Sequence changes in a nanobody against Mycobacterium tuberculosis MT3158

The target was the uncharacterized Mycobacterium tuberculosis protein MT3158: MVRETRVRVARVYEDIDPDDGQRVLVDRIWPHGIRKDDQRVGIWCKDVAPSKELREWYHHQPERFDEFASRYQEELHDSAALAELRKLTGRSVVTPVTATRHVARSHAAVLAQLLNGR

The starting nanobody, numbered sequentially like the target, was: EVQLLESGGGEVQPGGSLRLSCAASGFTFSTAVMSWYRQAPGKQREWVSYITSSGITDYAESVKGRFTISRDNAKNTLYLQMSSLRAEDTAVYYCAKTVILDKGGGVDVVIDVWGQGTLVTVKP

Predicted complex (target, then binder):
């Protein structure tokens, strides 16, 4: 029997899906055009986002995704922010959200792979 | 075609050790996040451990300090060294690979392929 563990990632600008559970914004910088009371954000967990240096290195060269993923995973080693996010996944479905346009090649997609533990 | 083949399961006394292997083919193993899951009789499949492409590991609290995940990228093989085994570790153990599915407006992270599993039985 095959069973798939699923974590969804959405753009913060998309309508809330009933199956999202707890939405968590995982960007370091607050999204452009989103009011601070916008319910689509949920919880803002900015400290799980990649460092400024890694983000700037990557966002100009999207073909670097595999190296970006490896370096971002290294930044997340022993991350208190990641540990807190995992605690949320033990209590509810968690959906990371991001303003990043290319979600499949984003930090949010990399992060979501590390949330399969719950 | 992605294939995962687990081996190394068997019967063991409490406190014993086993080493599980997972032979992988059909994808670029060295860049994948690889995981072990287990399913005890009558229970849902639960996550045990993952290892990233860069070698960063994490473990479920129930196995922390007793299990060690590792990978050999040259051999396309994932391992789980289990020690201090307890009766509650009895389960079918599965190797797993995640994949990111692009949905245009977002992604789903799913388990792409499971192995057939290898049974570990810790005798009472």
């Amino acid at each position: 029997m095959v069973r798939e563990t699923r974590v969804r990632v959405a753009r913060v600008y998309e309508d809330i899906d009933p199956d999202d559970g707890q939405r968590v914004l995982v960007d370091r910088i607050w999204p452009h055009g989103i009011r601070k009371d916008d319910q689509r954000v949920g919880i803002w967990c900015k400290d799980v986002a990649p460092s400024k240096e890694l983000r700037e290195w990557y966002h100009h060269q999207p073909e670097r995704f595999d190296e970006f993923a490896s370096r971002y995973q290294e930044e997340l080693h022993d991350s208190a922010a990641l540990a807190e996010l995992r605690k949320l996944t033990g209590r509810s479905v968690v959906t990371p959200v991001t303003a990043t346009r290319h979600v499949a090649r984003s930090h949010a997609a990399v992060l979501a792979q590390l949330l399969n533990g719950r | 075609e992605v294939q995962l083949l687990e081996s190394g399961g068997g019967e063991v006394q409490p406190g014993g050790s086993l080493r599980l292997s997972c032979a992988a083919s059909g994808f670029t193993f060295s860049t994948a996040v690889m995981s072990w899951y287990r399913q005890a009789p009558g229970k849902q499949r639960e996550w045990v451990s993952y290892i990233t492409s860069s070698g960063i590991t994490d473990y479920a609290e129930s196995v922390k300090g007793r299990f060690t995940i590792s990978r050999d990228n040259a051999k396309n093989t994932l391992y789980l060294q289990m020690s201090s085994l307890r009766a509650e570790d009895t389960a079918v153990y599965y190797c797993a690979k995640t994949v990111i599915l692009d949905k245009g407006g977002g992604v789903d992270v799913v388990i792409d392929v499971w192995g057939q599993g290898t049974l570990v039985t810790v005798k009472p």

All structures, and every verdict on whether a change helped, hurt or preserved binding, were computed rather than measured.

Candidate 1. Applied to the starting binder, G106T in CDR3 was predicted to be detrimental to binding. Glycine had only grazed target V9, A10 and V103. Threonine settled against A10, but neighbouring binder V107 lost its packing on V9, suggesting that the new contact came at a cost to the loop's fit.

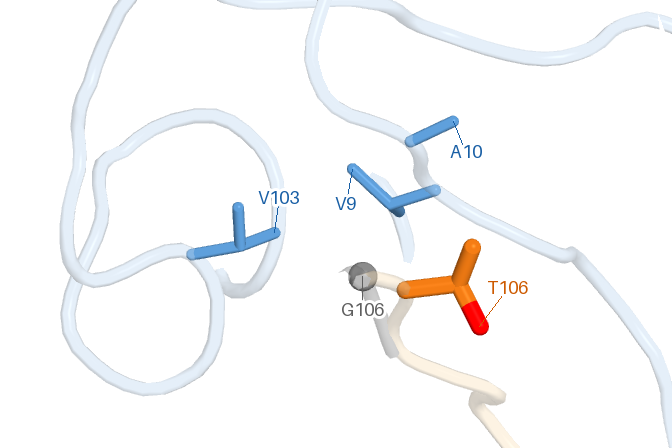
G106T beside target V9, A10 and V103, with the old side chain gray, the new one orange and target residues blue. Throughout, dashed lines are the polar contacts of just the one model drawn; the text follows the consensus of the predictions, so the two can differ.

Candidate 2. In CDR1, V33T sharply reduced predicted binding. Valine had lightly touched target Q73, Q113 and L114, and with threonine the complex could not be modelled reliably. The side chains are similar in size, so a hydroxyl may have been unwelcome at this partly nonpolar spot.

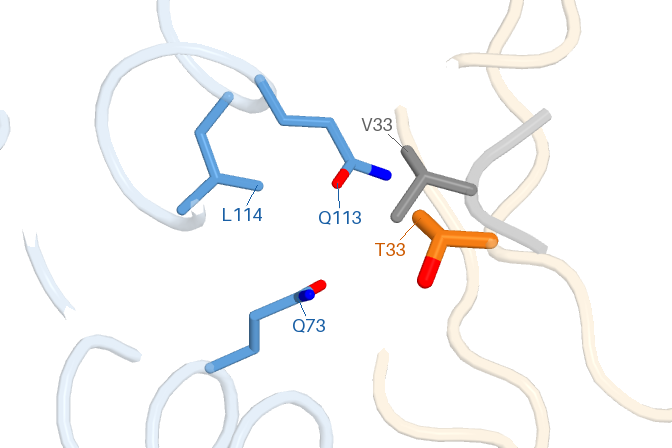
V33T near target Q73, Q113 and L114.

Candidate 3. The binder bearing I56G/I111V was expected to stick far worse than the parent sequence. I56 in CDR2 had rested on target E74 and H77, while I111 in CDR3 had skimmed target R3 and E4. No dependable pose emerged. Removing the side chain at 56 was a plausible cause, but neither change was tried alone.

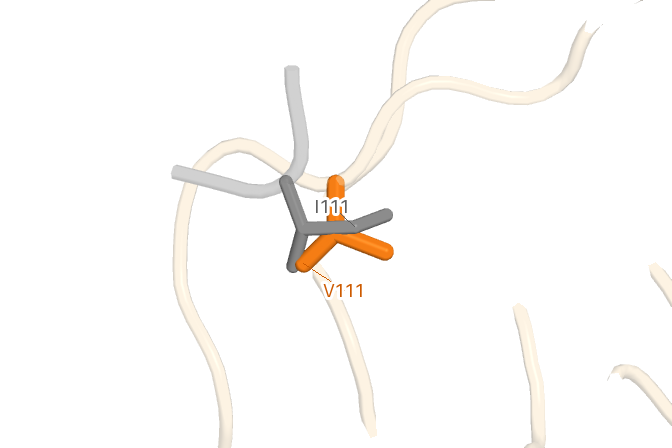
I111V, with the parent binder overlaid on the candidate's pose.

Candidate 4. V33F/G106S was predicted to be slightly beneficial and became the parent sequence. Phenylalanine lay against target Q73, Q113 and L114, which valine had scarcely reached, and binder T52 and S54 gained hydrogen bonds to Q73. S106 only brushed the target. The ring probably filled spare room, although its contribution was not isolated.

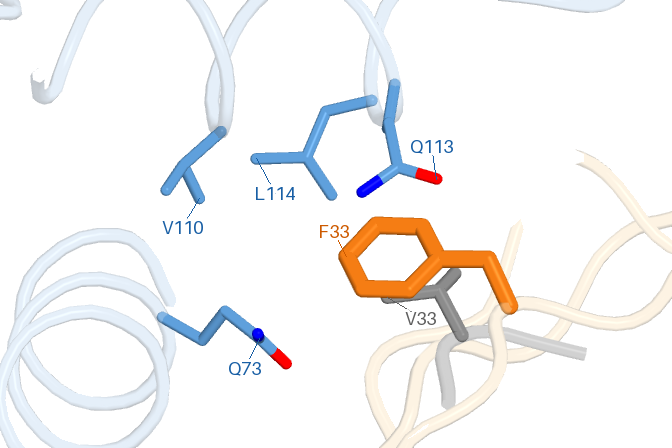
V33F among target Q73, V110, Q113 and L114.

Candidate 5. In CDR2, S54L reduced modelled binding. Leucine contacted target S70, Q73 and E74 but gave up serine's hydrogen bond to Q73. Covering these polar residues with hydrocarbon was apparently a poor trade.

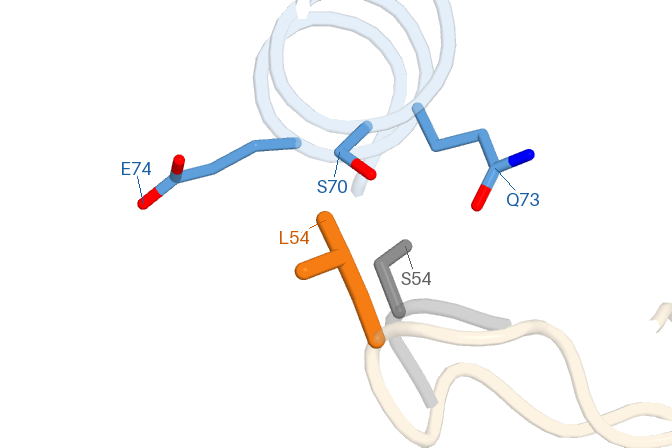
S54L beside target S70, Q73 and E74.

Candidate 6. With G105N/S106T in CDR3, the binder was expected to stick better, and both changes were kept. Where glycine had made little contact, N105 formed a backbone-to-backbone hydrogen bond with target R11, hydrogen-bonded to target E14 and packed against both. An amide seemed well suited to this charged patch. T106 leaned on target A10.

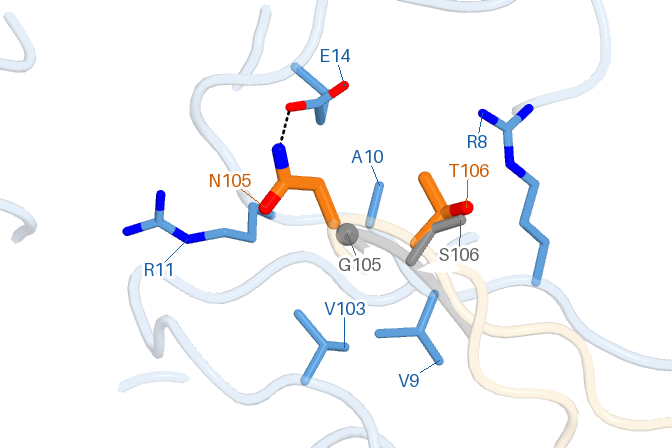
G105N/S106T alongside target V9, A10, R11 and E14.

Candidate 7. Applied to this new parent, T106S was predicted to be roughly neutral, so threonine stayed. Serine also rested on target A10, making threonine's methyl group look dispensable. This pointed to N105 as the main source of the preceding gain.

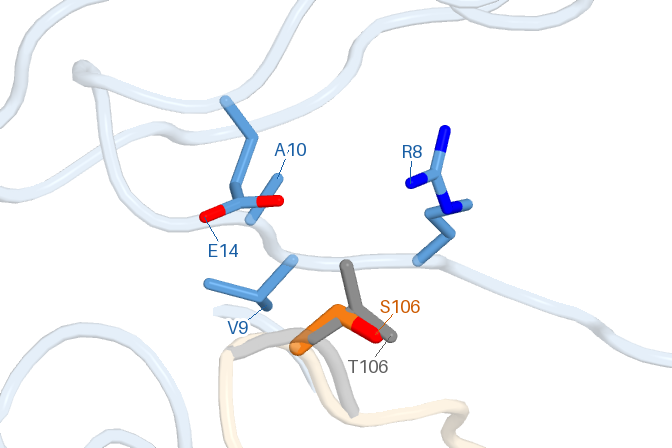
T106S near target R8, V9, A10 and E14.

Candidate 8. In CDR2, I56N left computed binding about the same and was not kept. Isoleucine's packing on target Q73 gave way to a hydrogen bond with that residue's backbone, so one interaction may have compensated for the other.

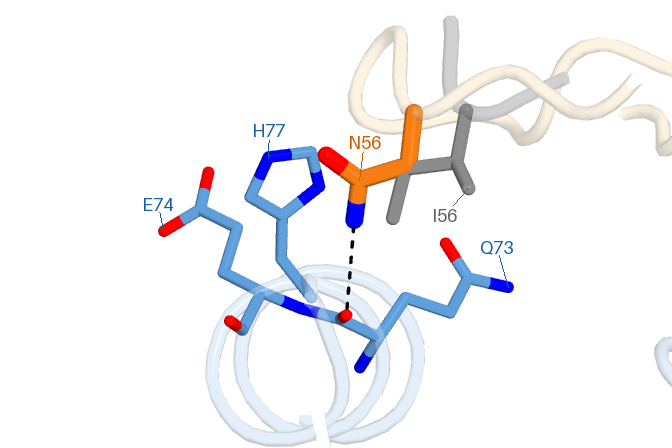
I56N beside target Q73, E74 and H77.

Candidate 9. The binder bearing N105G/D108W in CDR3 was expected to stick worse than the parent sequence. Glycine surrendered the hydrogen bonds to target R11 and E14. Tryptophan spread over target R6, V7 and R8 but lost aspartate's hydrogen bond to target T5. The added surface seemingly could not repay those polar contacts.

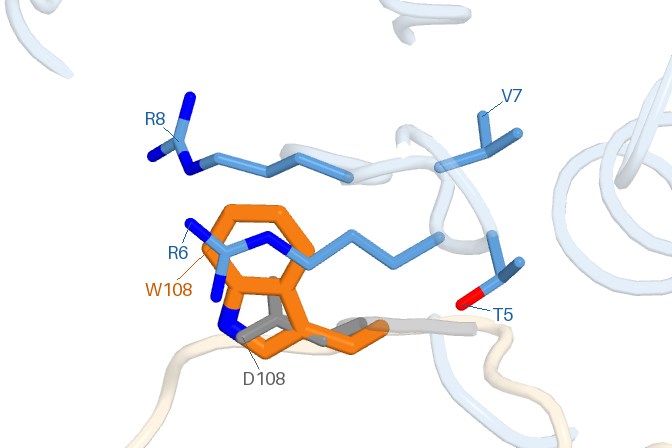
D108W alongside target T5, R6, V7 and R8.

Candidate 10. T52N/N105W was predicted to be slightly detrimental. In CDR2, N52 preserved a hydrogen bond to target Q73 and added one to target S70. W105 kept the backbone bond to target R11 and reached target R101, but no longer hydrogen-bonded to target E14. That loss may have mattered, though binder F33 also lost its packing on Q73.

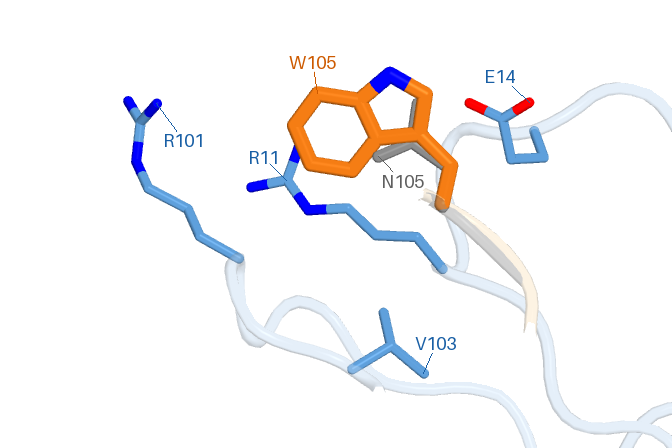
N105W among target R11, E14, R101 and V103.

Candidate 11. In CDR3, T98F/V99I greatly reduced predicted binding. T98 had hydrogen-bonded to target Q113, whereas V99 had no consistent target contact, and the variant could not be placed with confidence. A bulky ring may not have fitted where a small hydroxyl had served, but V99I could also have disturbed the loop.

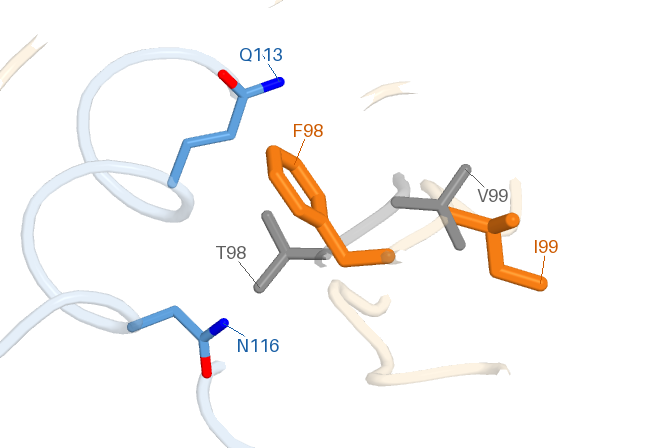
T98F/V99I near target Q113 and N116.

Candidate 12. With T52S/I56L in CDR2, the binder was expected to stick better, and it became the parent sequence. Serine retained the hydrogen bond to target Q73. Leucine, like isoleucine, lay against Q73, but also reached target H77 and L114. Its different branching may have fitted these helices better, although the changes were only assessed together.

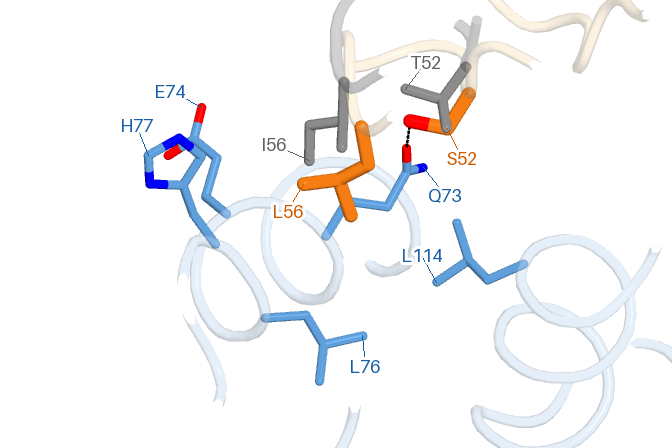
T52S/I56L beside target Q73, H77 and L114.

Candidate 13. Applied to CDR3, G104F/V109L was predicted to be strongly detrimental. V109 had formed backbone hydrogen bonds with target R6 and V7 while nestling against target V7, A112 and Q113. Leucine merely rested on R6, F104 found no steady partner, and the binder shifted. Valine favors extended strands, so replacing it may have undone the pairing.

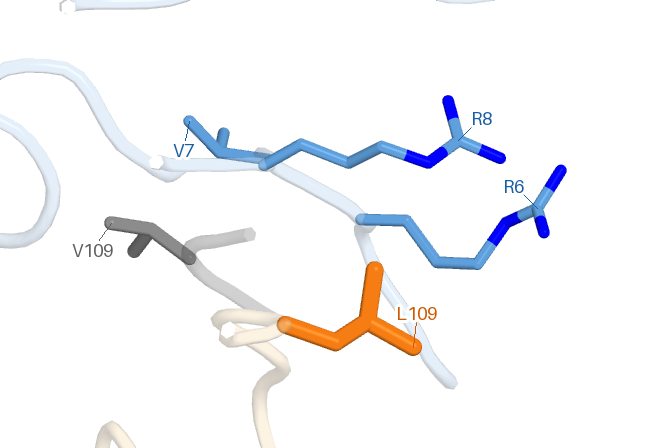
V109L near target R6, V7 and R8, with the parent binder overlaid on the candidate's pose.

Candidate 14. In the same loop, L101V boosted modelled binding and was carried forward. Both side chains only grazed target R3, and binder L56 lost its packing on target H77, so the contacts did not explain the gain.

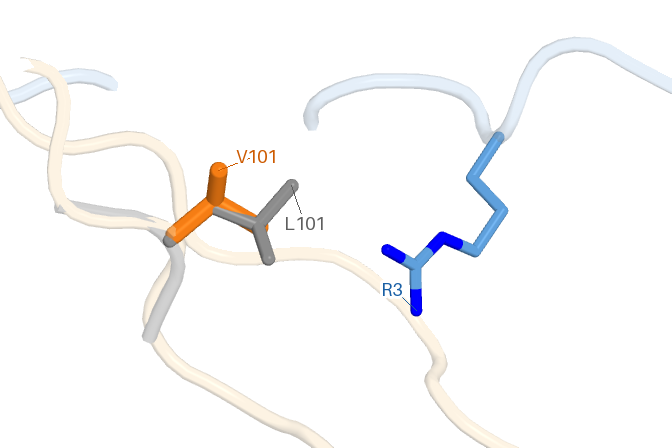
L101V near target R3.

Candidate 15. The binder bearing S53L/N105G was expected to stick worse than the parent sequence. In CDR2, leucine exchanged a hydrogen bond to target Q73 for packing on target S70 and Q73. In CDR3, glycine again forfeited the bonds to target R11 and E14. Either loss could have been responsible.

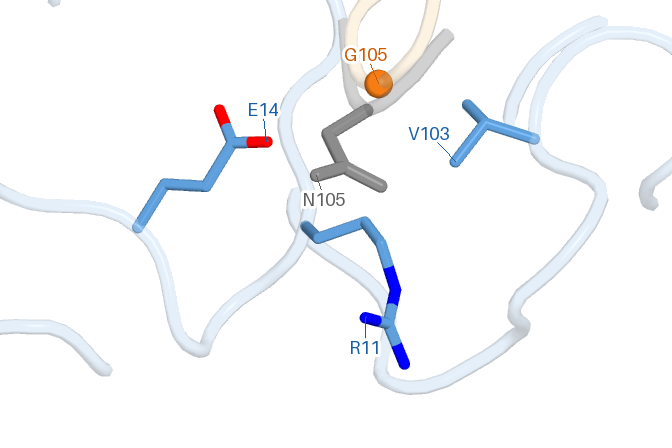
N105G beside target R11, E14 and V103.

Candidate 16. V107Y/V109F in CDR3 was predicted to be severely detrimental. The valines had paired with the target backbone at R6, V7 and V9, their side chains lying against target residues including V103, A104 and A112. No credible pose remained, perhaps because aromatic rings were too large to let the backbones meet.

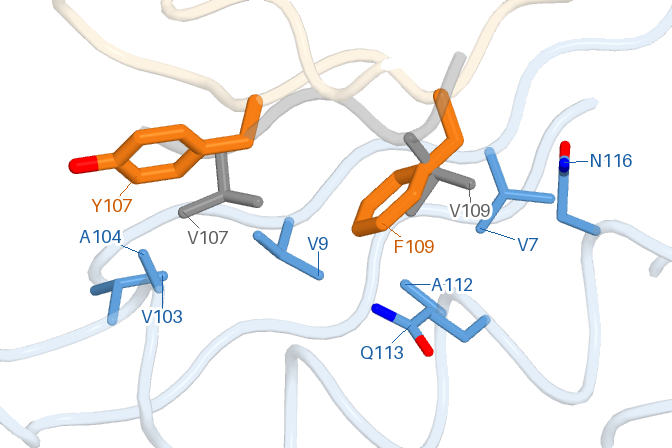
V107Y/V109F among target V7, V9, V103, A104 and A112.

The best design was candidate 14, which carried V33F/T52S/I56L/L101V/G105N/G106T. It was predicted to bind far better than the starting nanobody, with a confidently modelled interface.

Its sequence was: EVQLLESGGGEVQPGGSLRLSCAASGFTFSTAFMSWYRQAPGKQREWVSYISSSGLTDYAESVKGRFTISRDNAKNTLYLQMSSLRAEDTAVYYCAKTVIVDKGNTVDVVIDVWGQGTLVTVKP

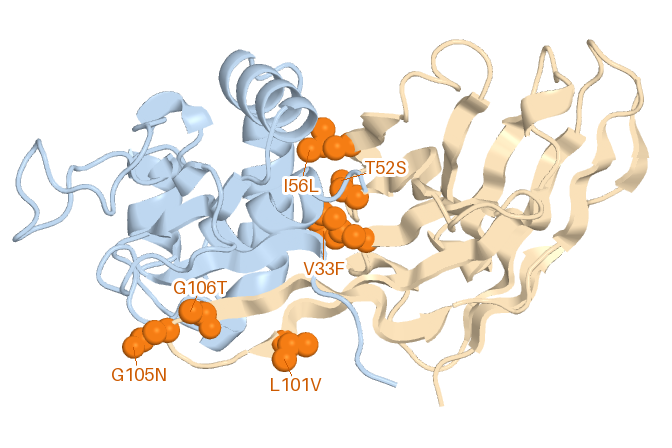
The whole final complex, with the target pale blue, the binder pale orange and side chains that differ from the start as orange spheres.

So what did this target want? The predictions favored a CDR3 running alongside the target's first strand, held by backbone hydrogen bonds from binder positions 105, 107 and 109. They favored compact valines at 107 and 109 and asparagine at 105, which also bonded to target E14. Binder T98 supplied a small polar partner for target Q113. Position 106 accepted serine or threonine beside N105, and valine was preferred to leucine at 101 for reasons that remained unclear.

Against the target's helices, the favored combination was phenylalanine at binder position 33 and leucine at 56, both reaching target L114, with serines at 52 to 54 hydrogen-bonding to target Q73. Binder Y50 and D58 engaged target R86, and binder I100 lay against target A104, A109 and Q113, though these positions were never varied.

The predictions argued against threonine at binder position 33 and, with less certainty because the changes came in pairs, against glycine at 56 or extra bulk at 98, 107 and 109. They also repeatedly disfavored candidates that traded a hydrogen bond for a larger hydrophobic side chain.